Designing a minibinder against an Hpt domain-containing protein

A site that mixes greasy side chains with acidic ones poses a double problem: a binder must shield the nonpolar surface from water while leaving nearby charges either solvated or paired. The largely helical site considered here, on an Hpt domain-containing protein from Balneolaceae, was of this kind. Nothing below was measured; every structure and outcome was a computed prediction.

The target sequence: MLKLDLSYLEDITGGDAEVIQEMLILFIEDIPQQISEIKEAIQGNNLEEMASHAHKLKPTLQYVGLSEAYEIVKNLEQIGKSGEGKENVKELFQKLERNSEEFMPVLKSHASSLD

The starting minibinder, 70 residues long: MEEKLSPETKEKFLKIFEKYEKTGSRFASIAYKIYLAVSKSGSLKQFKKFLKFFVDFTDDPDALKLFESL

A model of the two together, with the target as the first chain:
Amino acid sequence: MLKLDLSYLEDITGGDAEVIQEMLILFIEDIPQQISEIKEAIQGNNLEEMASHAHKLKPTLQYVGLSEAYEIVKNLEQIGKSGEGKENVKELFQKLERNSEEFMPVLKSHASSLD
Amino acid sequence: MEEKLSPETKEKFLKIFEKYEKTGSRFASIAYKIYLAVSKSGSLKQFKKFLKFFVDFTDDPDALKLFESL
């Protein structure tokens, strides 16, 4: 069962549910956009751009405790920076897409429950 | 011994934050709300956690320098 870890967000907000909800809504909007940018970068064979968007997505995934997605994105960033492991990019991105199909409903459900 | 968040540190952050405030973005609004809460607490420890969050999302080099100075 996929679970979020919001302990860091609770810590910095003092447990303010309204602020946490606002942060989650921001993340819910940003994650699909960043995944789309990564996909476009891969399609254009632009590893530098792939690494840039992967870099931007990392903290969002980290701060909600999505560790599997975080590791995938970290690997995509590392490949884009080094140029080593390019043959794994397609499989890693497909895993990210499948993982996001699972975690996006969980994020949306949690954001709705803070009301 | 608990360290206090100094007025000087608050001023340095607010100076960096000005460009984000001008954007009117949702991130800037949320960040300011968090800043106000940690600023009221007066806790340097809480402020450092907030500042790391801010650096992670903005990659702002001046914010990073401030974080490293604390």

The binder's second helix lay against target Ile12, Val19, Met23 and Leu26, with acidic Glu22 and Glu29 alongside. Its third helix reached from target Tyr8 and Asp11 to Pro59 and Tyr63. Each variant carried substitutions in the best binder so far, called the incumbent.

The first variant combined p.Arg26Trp, p.Phe53Ile and p.Asp59Asn. In the binder's second helix, Arg26 had touched target Leu26 and formed a salt bridge with Glu29. In the third, Phe53 had covered target Ile12, Met23 and Tyr63, while loop residue Asp59 had hydrogen-bonded to target His55. What these substitutions produced was much weaker predicted binding. The binder could no longer be placed reliably, so no single change could be blamed.

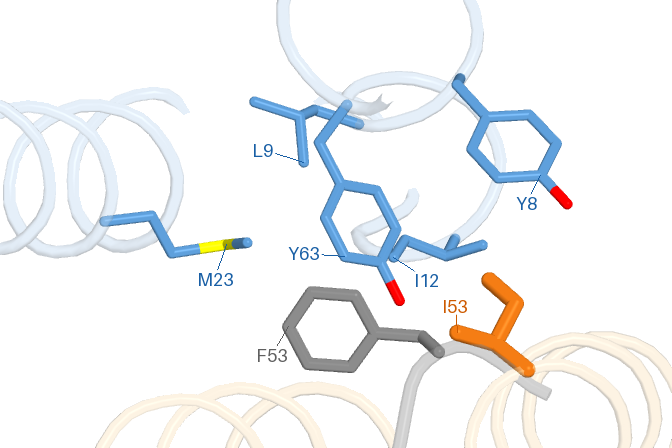
The p.Phe53Ile site, with the old side chain gray, the new one orange, and target residues including Ile12, Met23 and Tyr63 blue. Dashes in these pictures mark polar contacts in a single prediction; the discussion ignores those that don't recur across predictions.

Next came p.Lys49His and p.Phe57Ser, both in the third helix. Lys49 had lain against target Tyr8, made a backbone hydrogen bond with it and paired with Asp11. Binder Phe57 had contacted target Phe27, Pro59, Thr60 and Tyr63. Compared with the incumbent, this variant showed a large loss of predicted affinity. Histidine kept the backbone bond and touched Asp11, but with a hydrogen bond replacing the salt bridge, and serine found no lasting partner. Losing either the charge pair or the aromatic packing could have been costly.

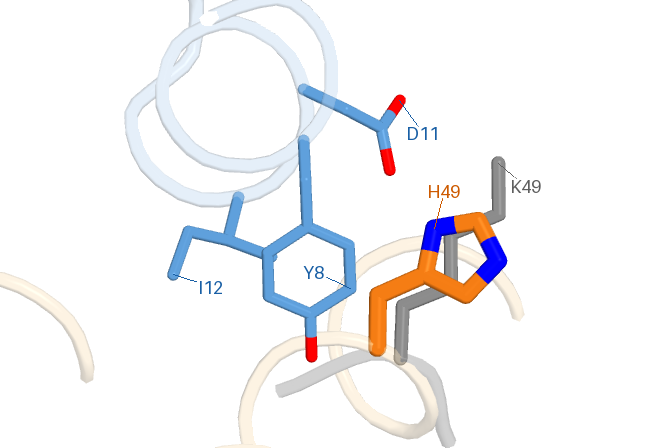
The p.Lys49His site beside target Tyr8, Asp11 and Ile12.

The substitution p.Lys49Phe changed only that partner of target Tyr8 and Asp11. When it was modeled, the complex was strongly destabilized. The ring rested on target Ile12 and made neither polar interaction, while packing shifted elsewhere. Hydrophobic contact apparently could not replace what lysine supplied.

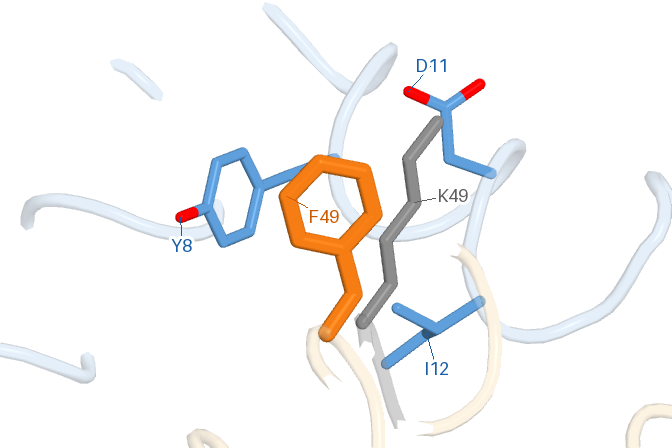
The p.Lys49Phe site beside target Tyr8, Asp11 and Ile12.

In the second helix, p.Phe27Val shrank a binder residue that had leaned on target Leu26. In predicted binding, the variant fell far short of the incumbent. Valine still reached Leu26, although binder Asp59 lost its hydrogen bond to target His55. The local contacts did not explain so large a loss.

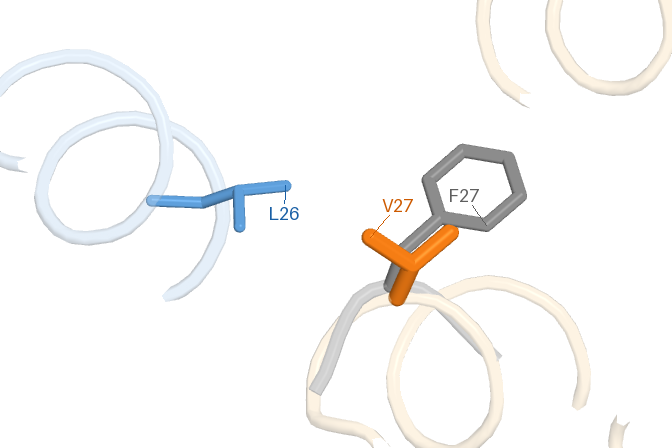
The binder's p.Phe27Val site beside target Leu26.

The substitution p.Asp59Glu lengthened the loop residue that had hydrogen-bonded to target His55. Set against the incumbent, this variant was predicted to bind more weakly. Glutamate only grazed target His55 and Lys56, and binder Phe57 lost contact with target Pro59 and Thr60. Since the charge was unchanged, the extra methylene probably fitted this corner less well.

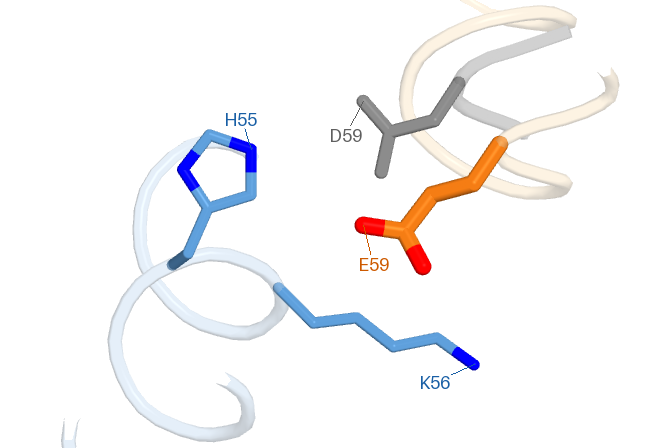
The p.Asp59Glu site near target His55 and Lys56.

The pair p.Phe53Trp and p.Asp56Gln altered the third helix. Phe53 had touched target Ile12, Met23 and Tyr63, and binder Asp56 had both packed against and hydrogen-bonded to that tyrosine. The result was much weaker computed binding. Tryptophan kept the same partners, whereas glutamine kept only the hydrogen bond, and binder Ile34 and Phe57 lost some packing. The larger ring may have displaced its neighbors, but neither substitution was tested alone.

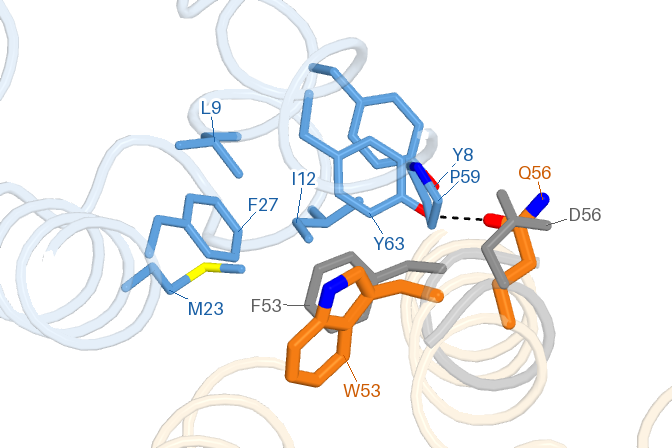
The p.Phe53Trp and p.Asp56Gln sites with target residues including Ile12, Met23, Pro59 and Tyr63.

Another variant joined p.Arg26Lys to p.Asp59Glu, changing the arginine that met target Leu26 and Glu29 and the aspartate that met target His55. Relative to the incumbent, predicted affinity dropped sharply. The salt bridge and the His55 hydrogen bond both survived, but lysine did not pack against Leu26. Because p.Asp59Glu alone had cost less, that missing contact may have added to the penalty in this combination.

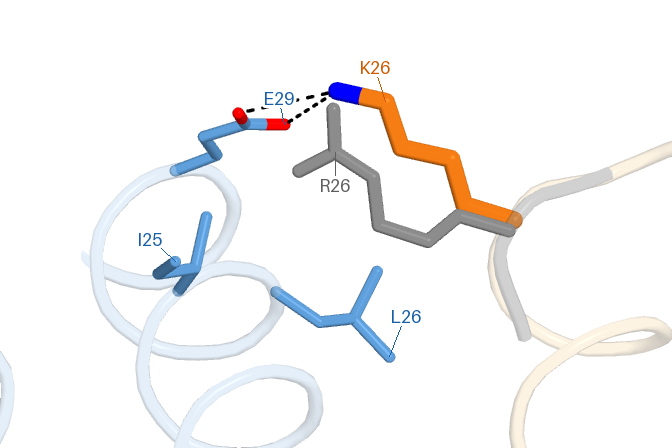
The p.Arg26Lys site beside target Ile25, Leu26 and Glu29.

Then p.Lys49Arg accompanied p.Asp59Glu, replacing the lysine at target Tyr8 and Asp11 and the aspartate at target His55. In the model, the complex was destabilized. Arginine preserved the backbone bond and salt bridge, while glutamate only brushed target His55 and Lys56. The loss resembled that from p.Asp59Glu alone, suggesting that another long cation was tolerable at position 49.

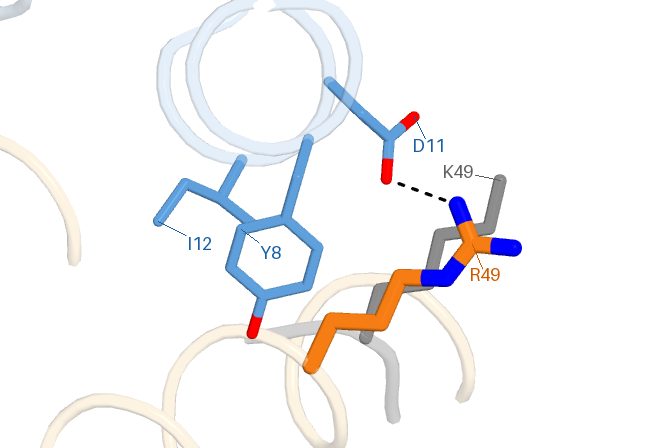
The p.Lys49Arg site beside target Tyr8, Asp11 and Ile12.

In the first helix, p.Phe17Tyr added a hydroxyl to a residue with no persistent target contact. This variant outperformed the incumbent in predicted binding and replaced it. Tyrosine made no steady contact either, so the interface offered no explanation, although an effect on the binder's own fold was conceivable.

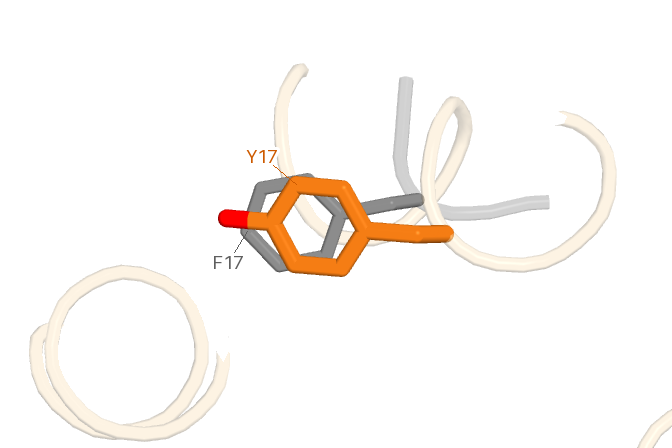
The p.Phe17Tyr site, with no target residue close enough to draw.

On that background came p.Gln46Ser and p.Phe53Leu, both in the third helix. In the incumbent, Gln46 had hydrogen-bonded to target Asp11, and binder Phe53 had touched target Leu9, Ile12, Met23 and Tyr63. The variant was predicted to bind more tightly, and both substitutions were carried forward. Serine scarcely reached target Ile12, and leucine retained only Tyr63. Reduced contact did not account for a gain; perhaps one or both smaller side chains let the helix settle more comfortably.

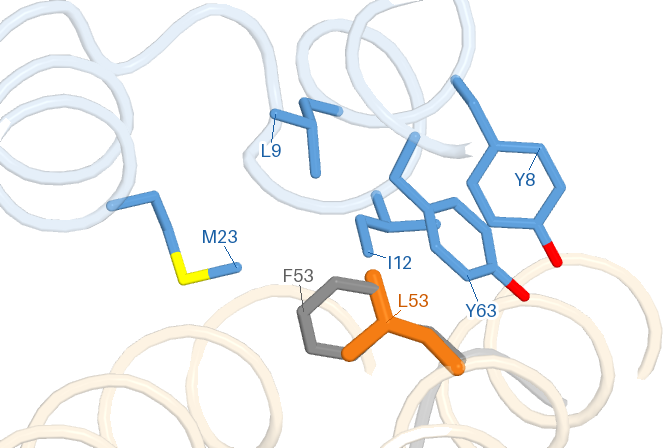
The p.Phe53Leu site with target residues including Leu9, Ile12, Met23 and Tyr63.

The substitutions p.Ile30Asn and p.Phe50Asn made two hydrophobic positions polar. Ile30, in the second helix, had nestled among target Glu22, Met23 and Leu26, while Phe50, in the third, had just reached target Ile12. Together they produced far weaker predicted binding. No trustworthy arrangement of the complex emerged. Amides are costly to bury without hydrogen-bond partners, so the interface, the binder's core or both may have suffered.

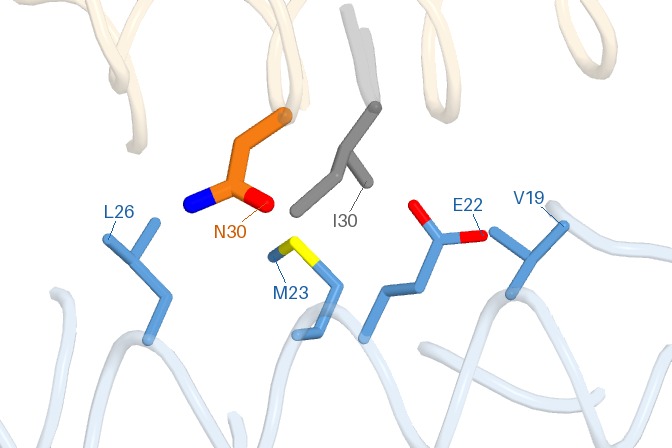
The p.Ile30Asn site, with the variant laid onto the earlier design's pose, near target Val19, Glu22, Met23 and Leu26.

The next pair was p.Lys49Gln and p.Asp56Trp. The lysine had engaged target Tyr8 and Asp11, and the aspartate target Tyr63. Compared with the incumbent, this binder showed a large loss of computed affinity. Glutamine made only glancing contacts, tryptophan lay on target Pro59, and binder Phe57 lost target Thr60 and Tyr63. Removing polar anchors at two points probably loosened the third helix.

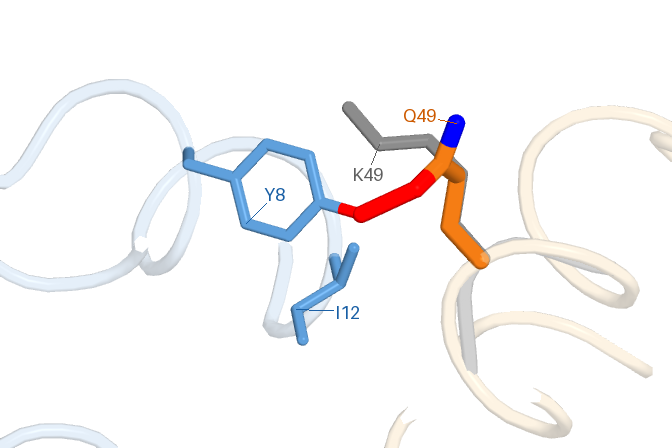
The p.Lys49Gln site, with the old binder laid onto the new pose, near target Tyr8 and Ile12.

With p.Arg26Lys and p.Leu53Met, the changes fell on the arginine at target Leu26 and Glu29 and the leucine at target Tyr63. When the pair was modeled, the complex was destabilized. Lysine kept both interactions, and methionine added contact with target Ile12, which binder Val38 ceased to touch. The contacts gave no clear cause, though methionine's flexibility may have carried a cost.

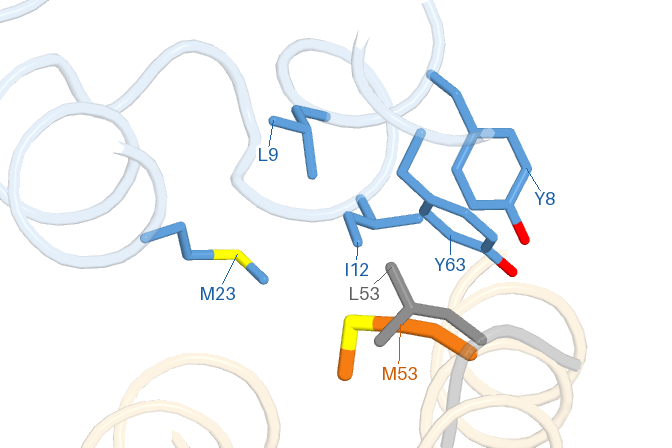
The p.Leu53Met site with target residues including Ile12, Met23 and Tyr63.

The combination of p.Arg26Met and p.Phe50Ile replaced that same partner of target Leu26 and Glu29, along with the ring that skimmed target Ile12. Its predicted binding lagged far behind the incumbent's. Methionine touched Leu26 but could not form the salt bridge. Isoleucine packed against Ile12, while binder Ile34 and Val38 lost their hold there. Either the missing charge or the repacking could have been responsible.

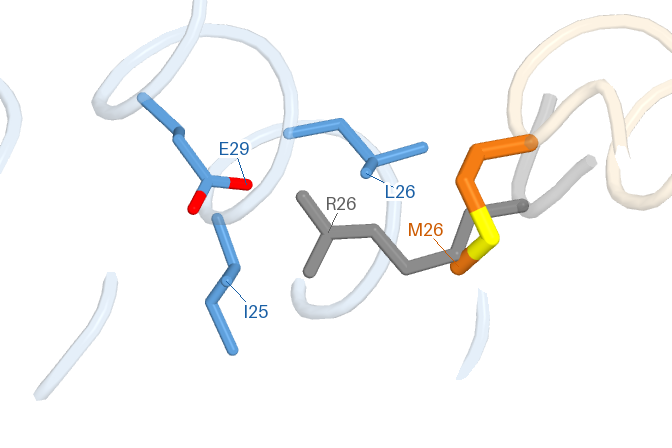
The p.Arg26Met site beside target Ile25, Leu26 and Glu29.

A further variant carried p.Ala37Leu, p.Lys45Arg and p.Ser46Arg. Ala37, in the second helix, had hardly reached target Ile12 and Thr13. In the binder's third helix, Lys45 had lacked a steady partner and Ser46 had grazed target Ile12. This variant was expected to bind more tightly and became the incumbent. Leucine packed against target Thr13, Asp16 and Val19. Binder Arg45 formed a salt bridge with target Asp11, and binder Arg46 hydrogen-bonded to the target backbone at Asp11 and Ile12. Longer side chains seemingly reached unused surface, although their individual contributions were not separated.

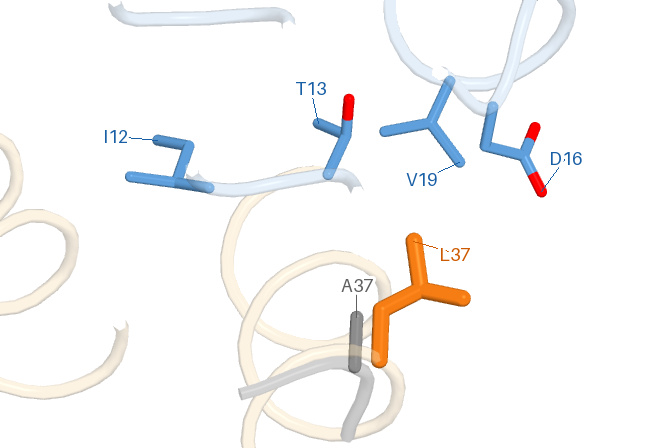
The p.Ala37Leu site near target Ile12, Thr13, Asp16 and Val19.

The substitution p.Arg26Lys was then made alone, at the contact with target Leu26 and Glu29. What it produced was essentially unaltered predicted binding, and the incumbent stayed. Lysine retained both the packing and the salt bridge, though binder Arg46 lost its bond to target Ile12. Either cation apparently served here, hinting that the earlier losses involving this substitution depended on its companions or background.

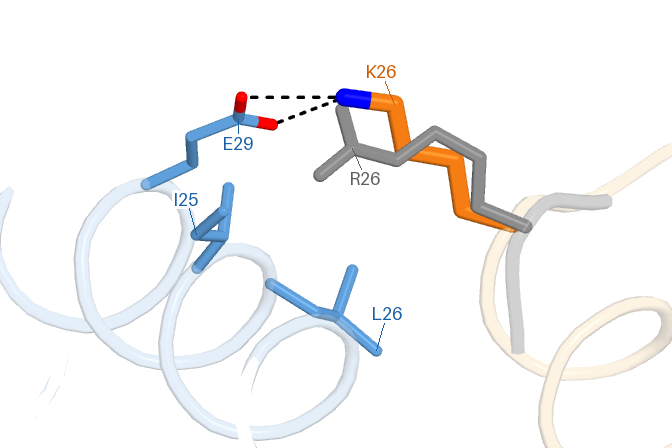
The p.Arg26Lys site with target Ile25, Leu26 and Glu29.

The substitution p.Lys49Ile put a branched hydrocarbon in place of the lysine that engaged target Tyr8 and Asp11. Against the incumbent, predicted affinity fell steeply. Isoleucine settled on target Ile12, as phenylalanine had, without the backbone bond or salt bridge. Even with binder Arg45 paired to Asp11, the lysine's interactions appeared to matter.

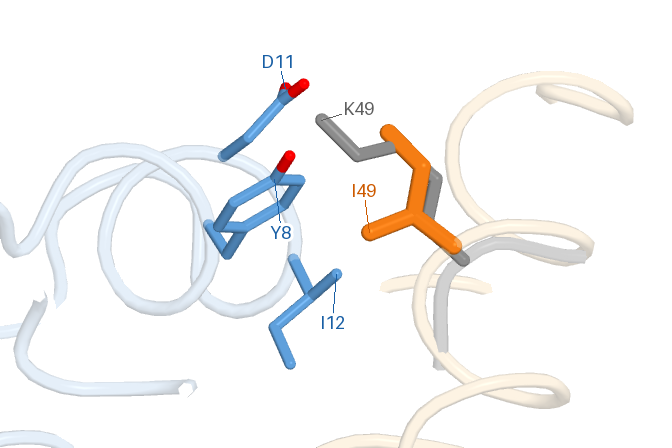
The p.Lys49Ile site beside target Tyr8, Asp11 and Ile12.

The best design therefore carried p.Phe17Tyr, p.Ala37Leu, p.Lys45Arg, p.Gln46Arg (by way of serine) and p.Phe53Leu. It was predicted to bind far better than the starting design, with a confidently modeled interface.

Its sequence: MEEKLSPETKEKFLKIYEKYEKTGSRFASIAYKIYLLVSKSGSLRRFKKFLKLFVDFTDDPDALKLFESL

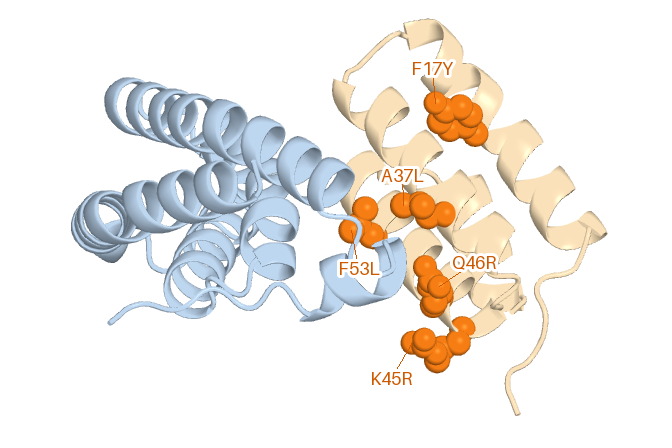
The whole final complex, with the target pale blue, the binder pale orange, and side chains that differ from the start as orange spheres.

Taken together, the predictions favored a hydrophobic center bordered by cations facing the target's acids. Binder Phe27, Ile30, Ile34 and Leu37 covered the surface around target Ile12, Val19, Met23 and Leu26, while binder Leu53 and the aromatic Phe57 met target Tyr63. At the border, the models preferred a long cation at binder position 49 for target Tyr8 and Asp11, and arginine or lysine at 26 for target Glu29. The best design also placed arginines at 45 and 46 near target Asp11, and kept Lys33, which was never varied, opposite target Glu22. Short aspartates at binder positions 56 and 59 suited target Tyr63 and His55, respectively.

The clearest things to avoid, judging from single substitutions, were a hydrophobic residue at binder position 49, valine at 27 and glutamate at 59. With less certainty, because the changes came in groups, the predictions also disfavored polar residues at 30, 50 and 57, an uncharged residue at 26, and tryptophan at 53 or 56.